# Reviewing mutations in a minibinder against a DUF2007 protein

The target is a bacterial DUF2007 domain-containing protein.

Target sequence: MRKGSRERWVLLYSAADAMEGNIVLNLLREAGVHAMPRPQGHIYVQWTSPVDILVPQEEMERAQQVLNEAKEAAEPKEGDNGHYGE

Starting binder: SRRKKIIKLIYEILEVYRKIRRAIEDEMREVIERDPDGEEEIRELERLLEEVQEFFQSIDDSLFEELRQ

Computed backbone of the complex, before any changes:
């Protein structure tokens, strides 16, 4: 059993608001990554409450892979031809 | 796989949300530039953004519930 007691939390993703941040948090947590939000408390930014998503340094590579795989799954790889994409 | 398809949808929902948020923010900016007394219009756009956020949160919750099965 390992406790990450020297928790160096590093920035993985900068979300423009809480909604975007929640989606990213959920993706990471479903993959078993310890992720935590850090609000960017600019109260005078009326429409946007930016949120940083932090992960333990030792989980950074896995966290990045999780996000990259989700992004690639959502984007077609065949797009370099675009034969009938009109 | 079913899991990959759901993750794909979750990421696509994120991208659609980002586009809608930016469109609403762009409209707010235009209102401010066009009409210094456009406070009512800004409040209406704020309410719209909140409704959009609640809608996408509901979708996200449903998709992650499917992922847990």

All structures, and all verdicts on whether binding rises, falls or holds, are computed rather than measured.

## Trial 1: Y to N at position 11, E to Y at position 25

On the binder's first helix, Y11 rests against target A70, K71 and A74, while E25 grazes target W47 and T48. The double mutant scores below the starting design, which remains the reference.

N11 and Y25 hydrogen-bond to the target backbone at A70 and W47, respectively. These bonds may not repay the loss of the ring at position 11, although neither mutation is tested alone.

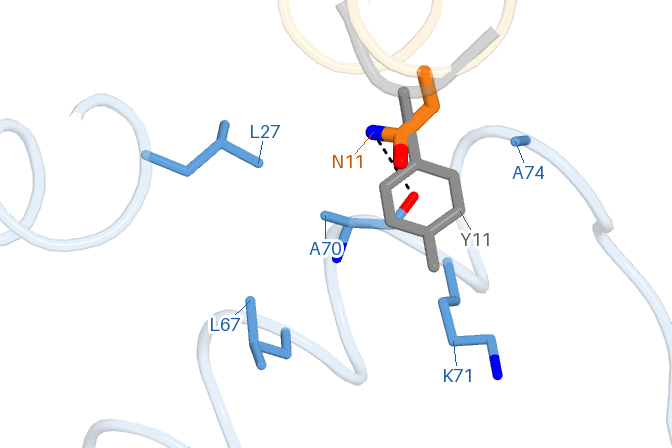
Y to N at position 11, with the old side chain gray, the new one orange, and target residues including A70, K71 and A74 blue. Only one of the repeated predictions is pictured each time, with dashes for its possible hydrogen bonds; the discussion ignores those that don't recur across predictions.

## Trial 2: Q to H at position 57

Binder Q57, on the second helix, touches target M19 and hydrogen-bonds to target N22. The mutation brings a predicted gain and is carried forward.

H57 keeps the M19 contact without the hydrogen bond, and binder R21 now meets target A16. Glutamine may suit this site poorly, but the contacts offer no clear explanation.

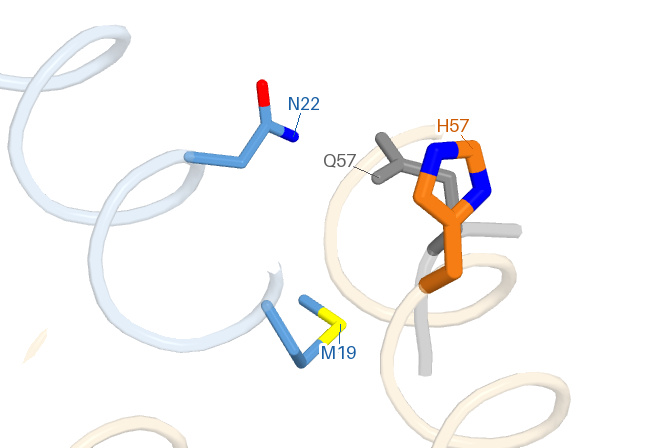
Q to H at position 57, beside target M19 and N22.

## Trial 3: R to K at position 18, F to P at position 64

Binder R18 forms a salt bridge with target E20, and binder F64 covers target N26, L27 and E30. The pair scores level with the reference and is not kept.

K18 touches E20 without the bridge, and P64 has no lasting contact. Proline usually disrupts helices, so new contacts from binder I6 and I7 to the same target patch may be compensating.

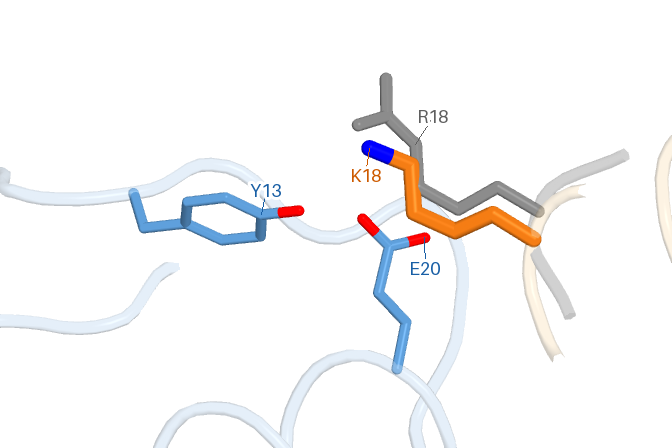
R to K at position 18, near target Y13 and E20.

## Trial 4: Y to W at position 17, D to I at position 60

Binder Y17 lies against target D17 and M19, hydrogen-bonding to the former. Binder D60 touches target I23 and hydrogen-bonds to target N22 and N26. The modelled interface improves, and both mutations enter the reference.

Those hydrogen bonds disappear: W17 contacts D17 and M19, while I60 contacts M19 and I23. Enclosing these two hydrophobic target residues in more nonpolar surface probably helps, though the credit cannot be divided between the mutations.

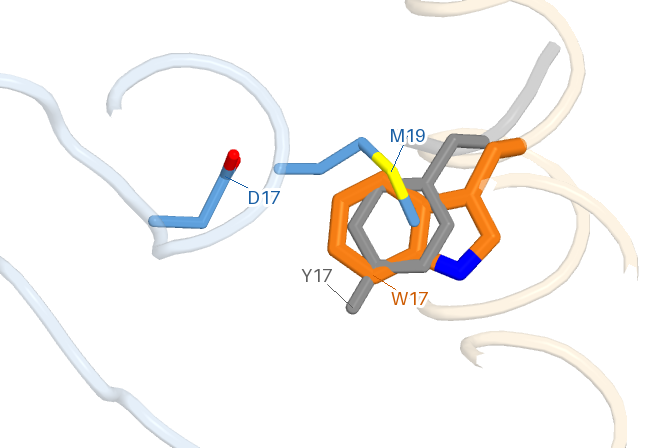
Y to W at position 17, near target D17 and M19, with the old binder laid onto the new pose.

## Trial 5: F to Y at position 64

Binder F64 now sits over target I23, N26 and L27. Adding a hydroxyl makes a poorer predicted binder, so phenylalanine stays.

Y64 hydrogen-bonds to target E30 and the N26 backbone but leaves I23 and L27. The polar group seems to fit this hydrophobic patch badly.

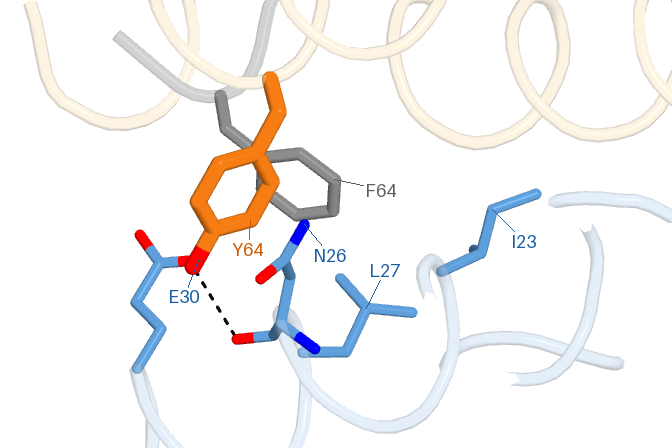
F to Y at position 64, with target I23, N26, L27 and E30.

## Trial 6: H to L at position 57

In the current reference, binder H57 touches target M19 and hydrogen-bonds to target N22. Predicted binding holds steady with leucine, and the reference stands.

L57 retains only M19, suggesting that the bond to N22 is dispensable.

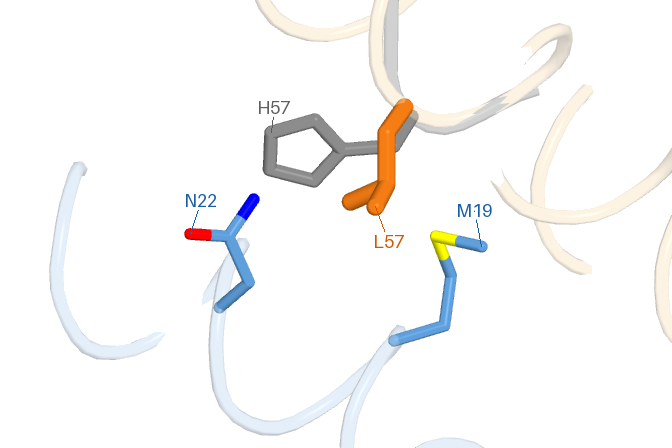
H to L at position 57, beside target M19 and N22.

## Trial 7: Q to G at position 53

Binder Q53, on the second helix, leans on target M19. The glycine variant scores above the reference and replaces it.

G53 only skims target M19 and W47, but binder W17 and R21 now reach target T48, and binder E46 reaches target V45. Removing the side chain may let this target loop settle closer, outweighing glycine's usual cost in a helix.

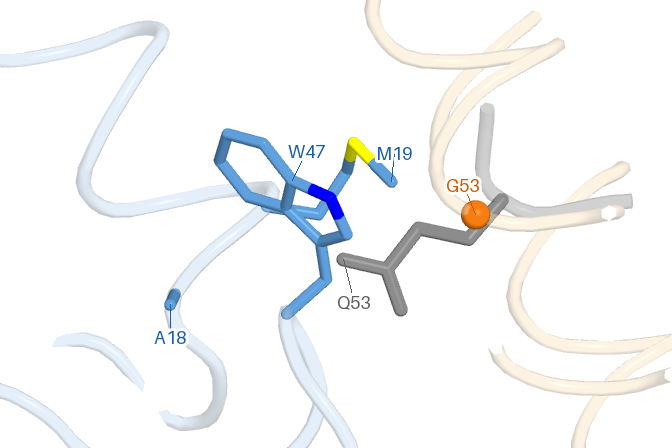
Q to G at position 53, near target A18, M19 and W47.

## Trial 8: R to H at position 18

Binder R18 makes salt bridges with target D17 and E20. Histidine leaves the prediction about where it was and is not adopted.

H18 and binder W17 both hydrogen-bond to D17, perhaps offsetting the lost charge pairing.

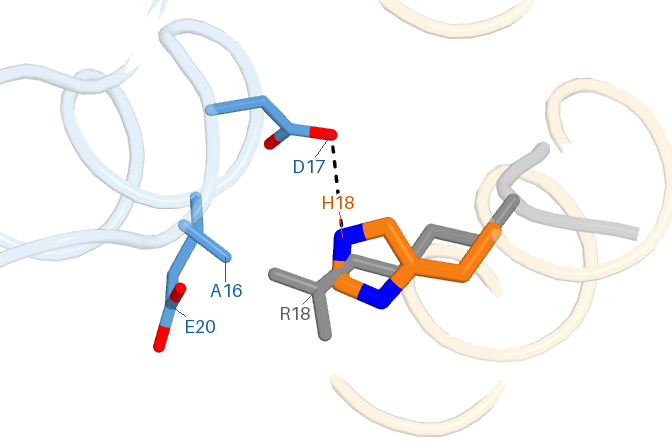
R to H at position 18, with target A16, D17 and E20.

## Trial 9: E to K at position 50

Binder E50 only brushes target V45 and Q46. Reversing its charge gives neither a predicted gain nor a loss, and E50 stays.

K50 is equally peripheral, which probably explains the tolerance.

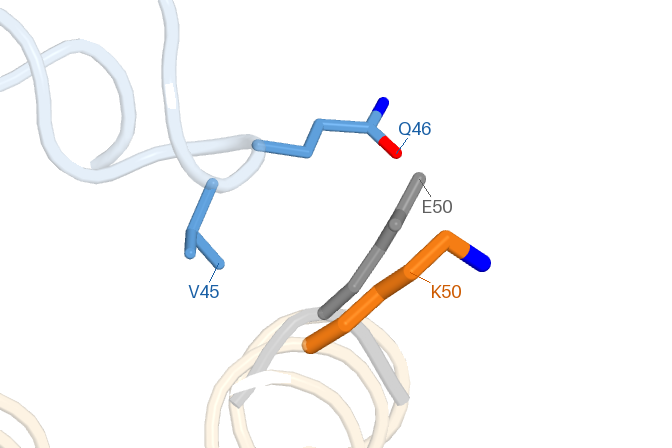
E to K at position 50, near target V45 and Q46.

## Trial 10: K to R at positions 4 and 8

Early in the first helix, binder K4 and K8 touch target A73 and A74, respectively. The variant ties with the reference, which keeps its lysines.

Both contacts persist, and R8 also reaches target P76. Conserving charge and a long side chain apparently changes little.

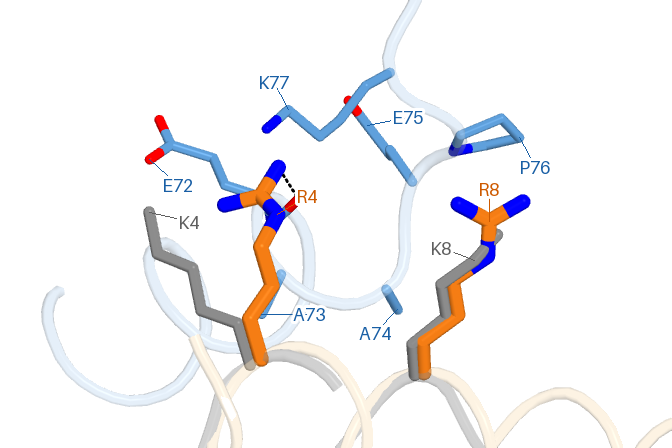
K to R at positions 4 and 8, with target A73, A74 and P76.

## Trial 11: L to Y at position 49, F to H at position 64

Binder L49 meets target V45 and T48, while binder F64 meets target I23, N26 and L27. The modelled interface deteriorates, and both mutations are dropped.

The new residues keep those partners, but binder Y11, R21 and E46 lose contacts with target L27, T48 and V45, respectively. Tyrosine may crowd the loop, or histidine may be too polar for its patch; the trial cannot separate the two.

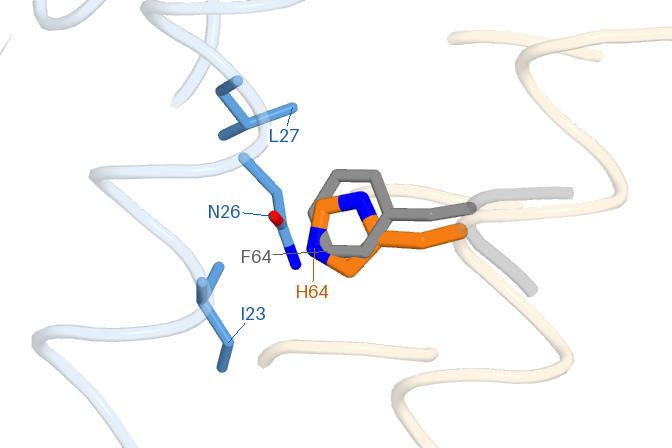
F to H at position 64, against target I23, N26 and L27.

## Trial 12: E to N at position 50

Binder E50 lies at the fringe of target V45 and Q46. Asparagine is a neutral change in the model and is not kept.

N50 stays marginal, although binder L49 gains target Y44. Charge again appears unimportant here.

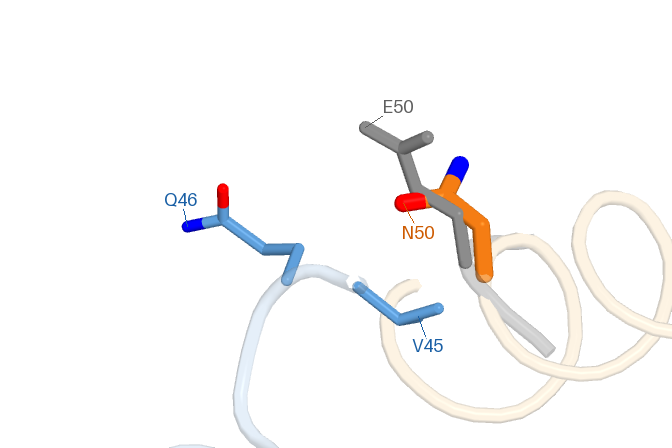
E to N at position 50, near target V45 and Q46.

## Trial 13: E to R at position 54

Binder E54 hydrogen-bonds to target W47. The arginine variant is a comparable predicted binder, so the reference is unchanged.

R54 lies against W47 instead, plausibly trading one modest interaction for another.

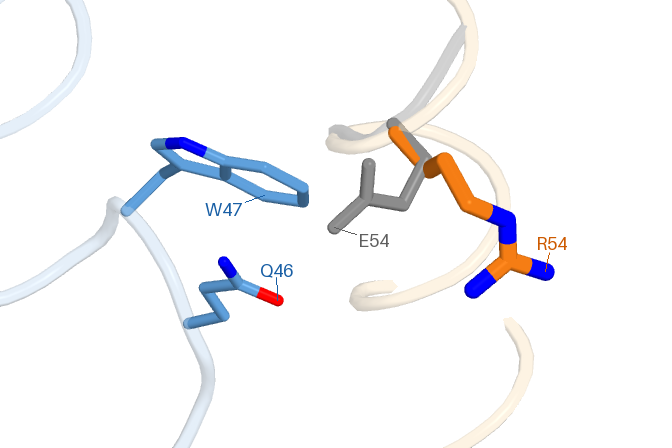
E to R at position 54, beside target Q46 and W47.

## Trial 14: F to M at position 64

Binder F64 contacts target I23, N26 and L27. Methionine scores about the same and is not carried forward.

M64 reaches the same residues, though binder I7 and Y11 lose L27. Nonpolar character seems to matter more here than an aromatic ring.

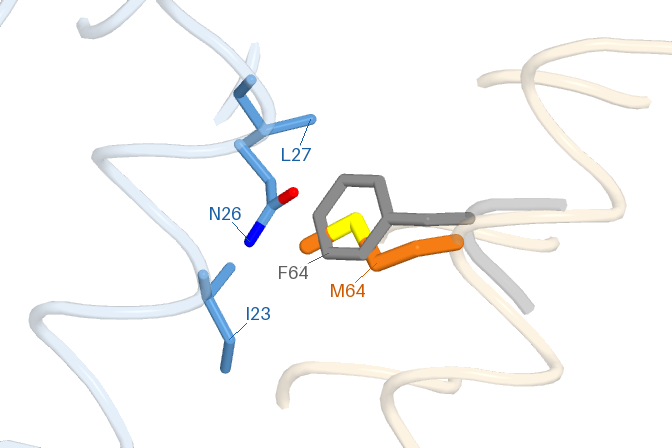
F to M at position 64, against target I23, N26 and L27.

## Trial 15: R to I at position 3, E to N at position 25

Binder R3 forms a salt bridge with target E30, and binder E25 hydrogen-bonds to target Y44. Predicted binding is preserved, and the reference remains.

Neither replacement holds a contact, but binder R68 takes over E30 and binder E46 takes over Y44, which may cancel the losses.

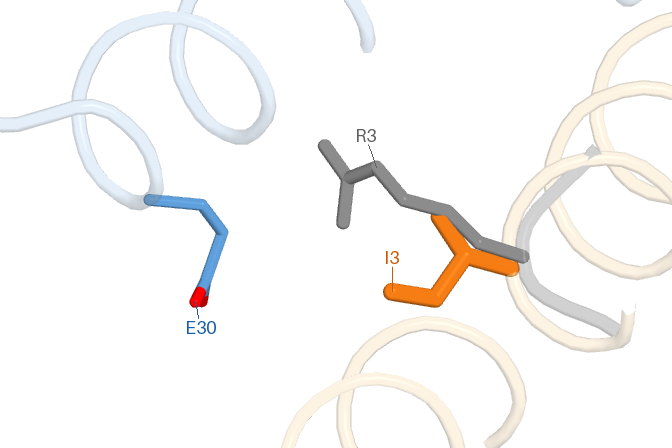
R to I at position 3, with target E30.

## Trial 16: H to A at position 57

Binder H57 now touches target M19 and W47. Alanine scores on a par with it, and histidine is retained.

A57 keeps both partners, while binder D61 gains a hydrogen bond to target N22. Since leucine is also tolerated, the earlier gain may owe more to removing glutamine than to adding histidine.

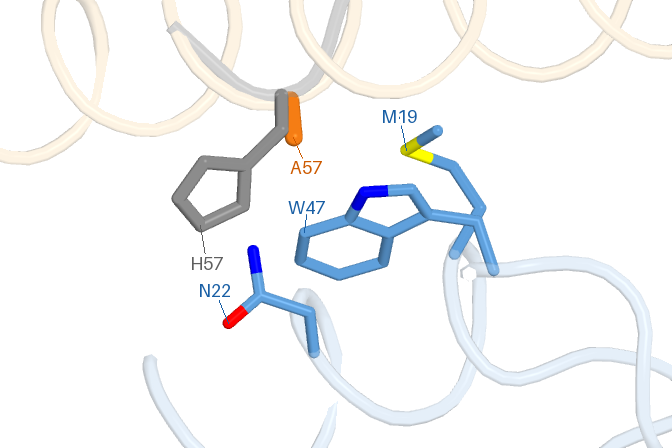
H to A at position 57, near target M19, N22 and W47.

## Trial 17: R to H at position 18, E to D at position 54

Binder R18 pairs with target D17 and E20, and binder E54 hydrogen-bonds to target W47. The modelled interface is no better or worse, and neither mutation is kept.

H18 and binder W17 again hydrogen-bond to D17, and the shorter D54 still bonds to W47, so the polar contacts appear adequately replaced.

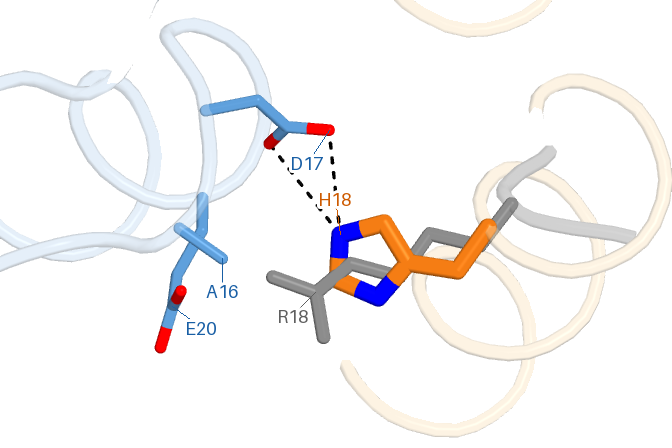
R to H at position 18, beside target A16, D17 and E20.

## The resulting design and the target's preferences

The best design comes from trial 7 and is a far better predicted binder than the start, with a confidently modelled interface. It carries Y to W at position 17, Q to G at position 53, Q to H at position 57 and D to I at position 60.

Final binder: SRRKKIIKLIYEILEVWRKIRRAIEDEMREVIERDPDGEEEIRELERLLEEVGEFFHSIIDSLFEELRQ

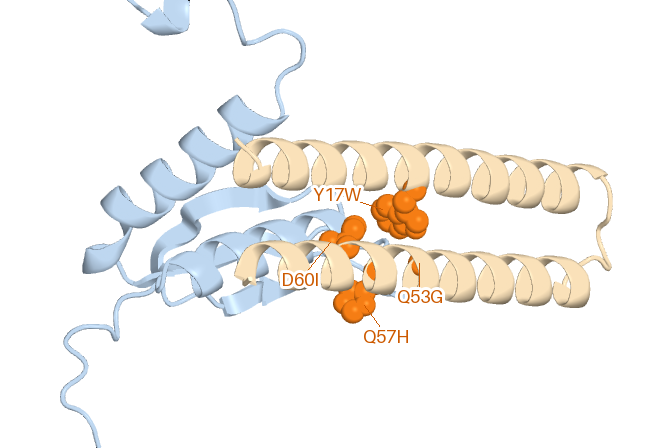
The final complex, with the target pale blue, the binder pale orange and side chains that differ from the start as orange spheres.

The predictions favor nonpolar cover for target M19, I23 and L27, supplied by binder I7, I10, Y11, L14, W17, I60 and F64. Tryptophan at 17 and isoleucine at 60 are supported as a pair, and methionine also serves at 64. Near the target's Y44–T48 loop, they favor glycine at binder position 53, with W17, R21 and L49 engaging the loop. Histidine, leucine or alanine suits position 57.

Binder positions 3, 4, 8, 18, 50 and 54 tolerate the substitutions tried, without benefit. The changes to avoid are tyrosine at 64, the combination of Y49 and H64, and that of N11 and Y25. In these models, new hydrogen bonds are a poor exchange for hydrophobic contact.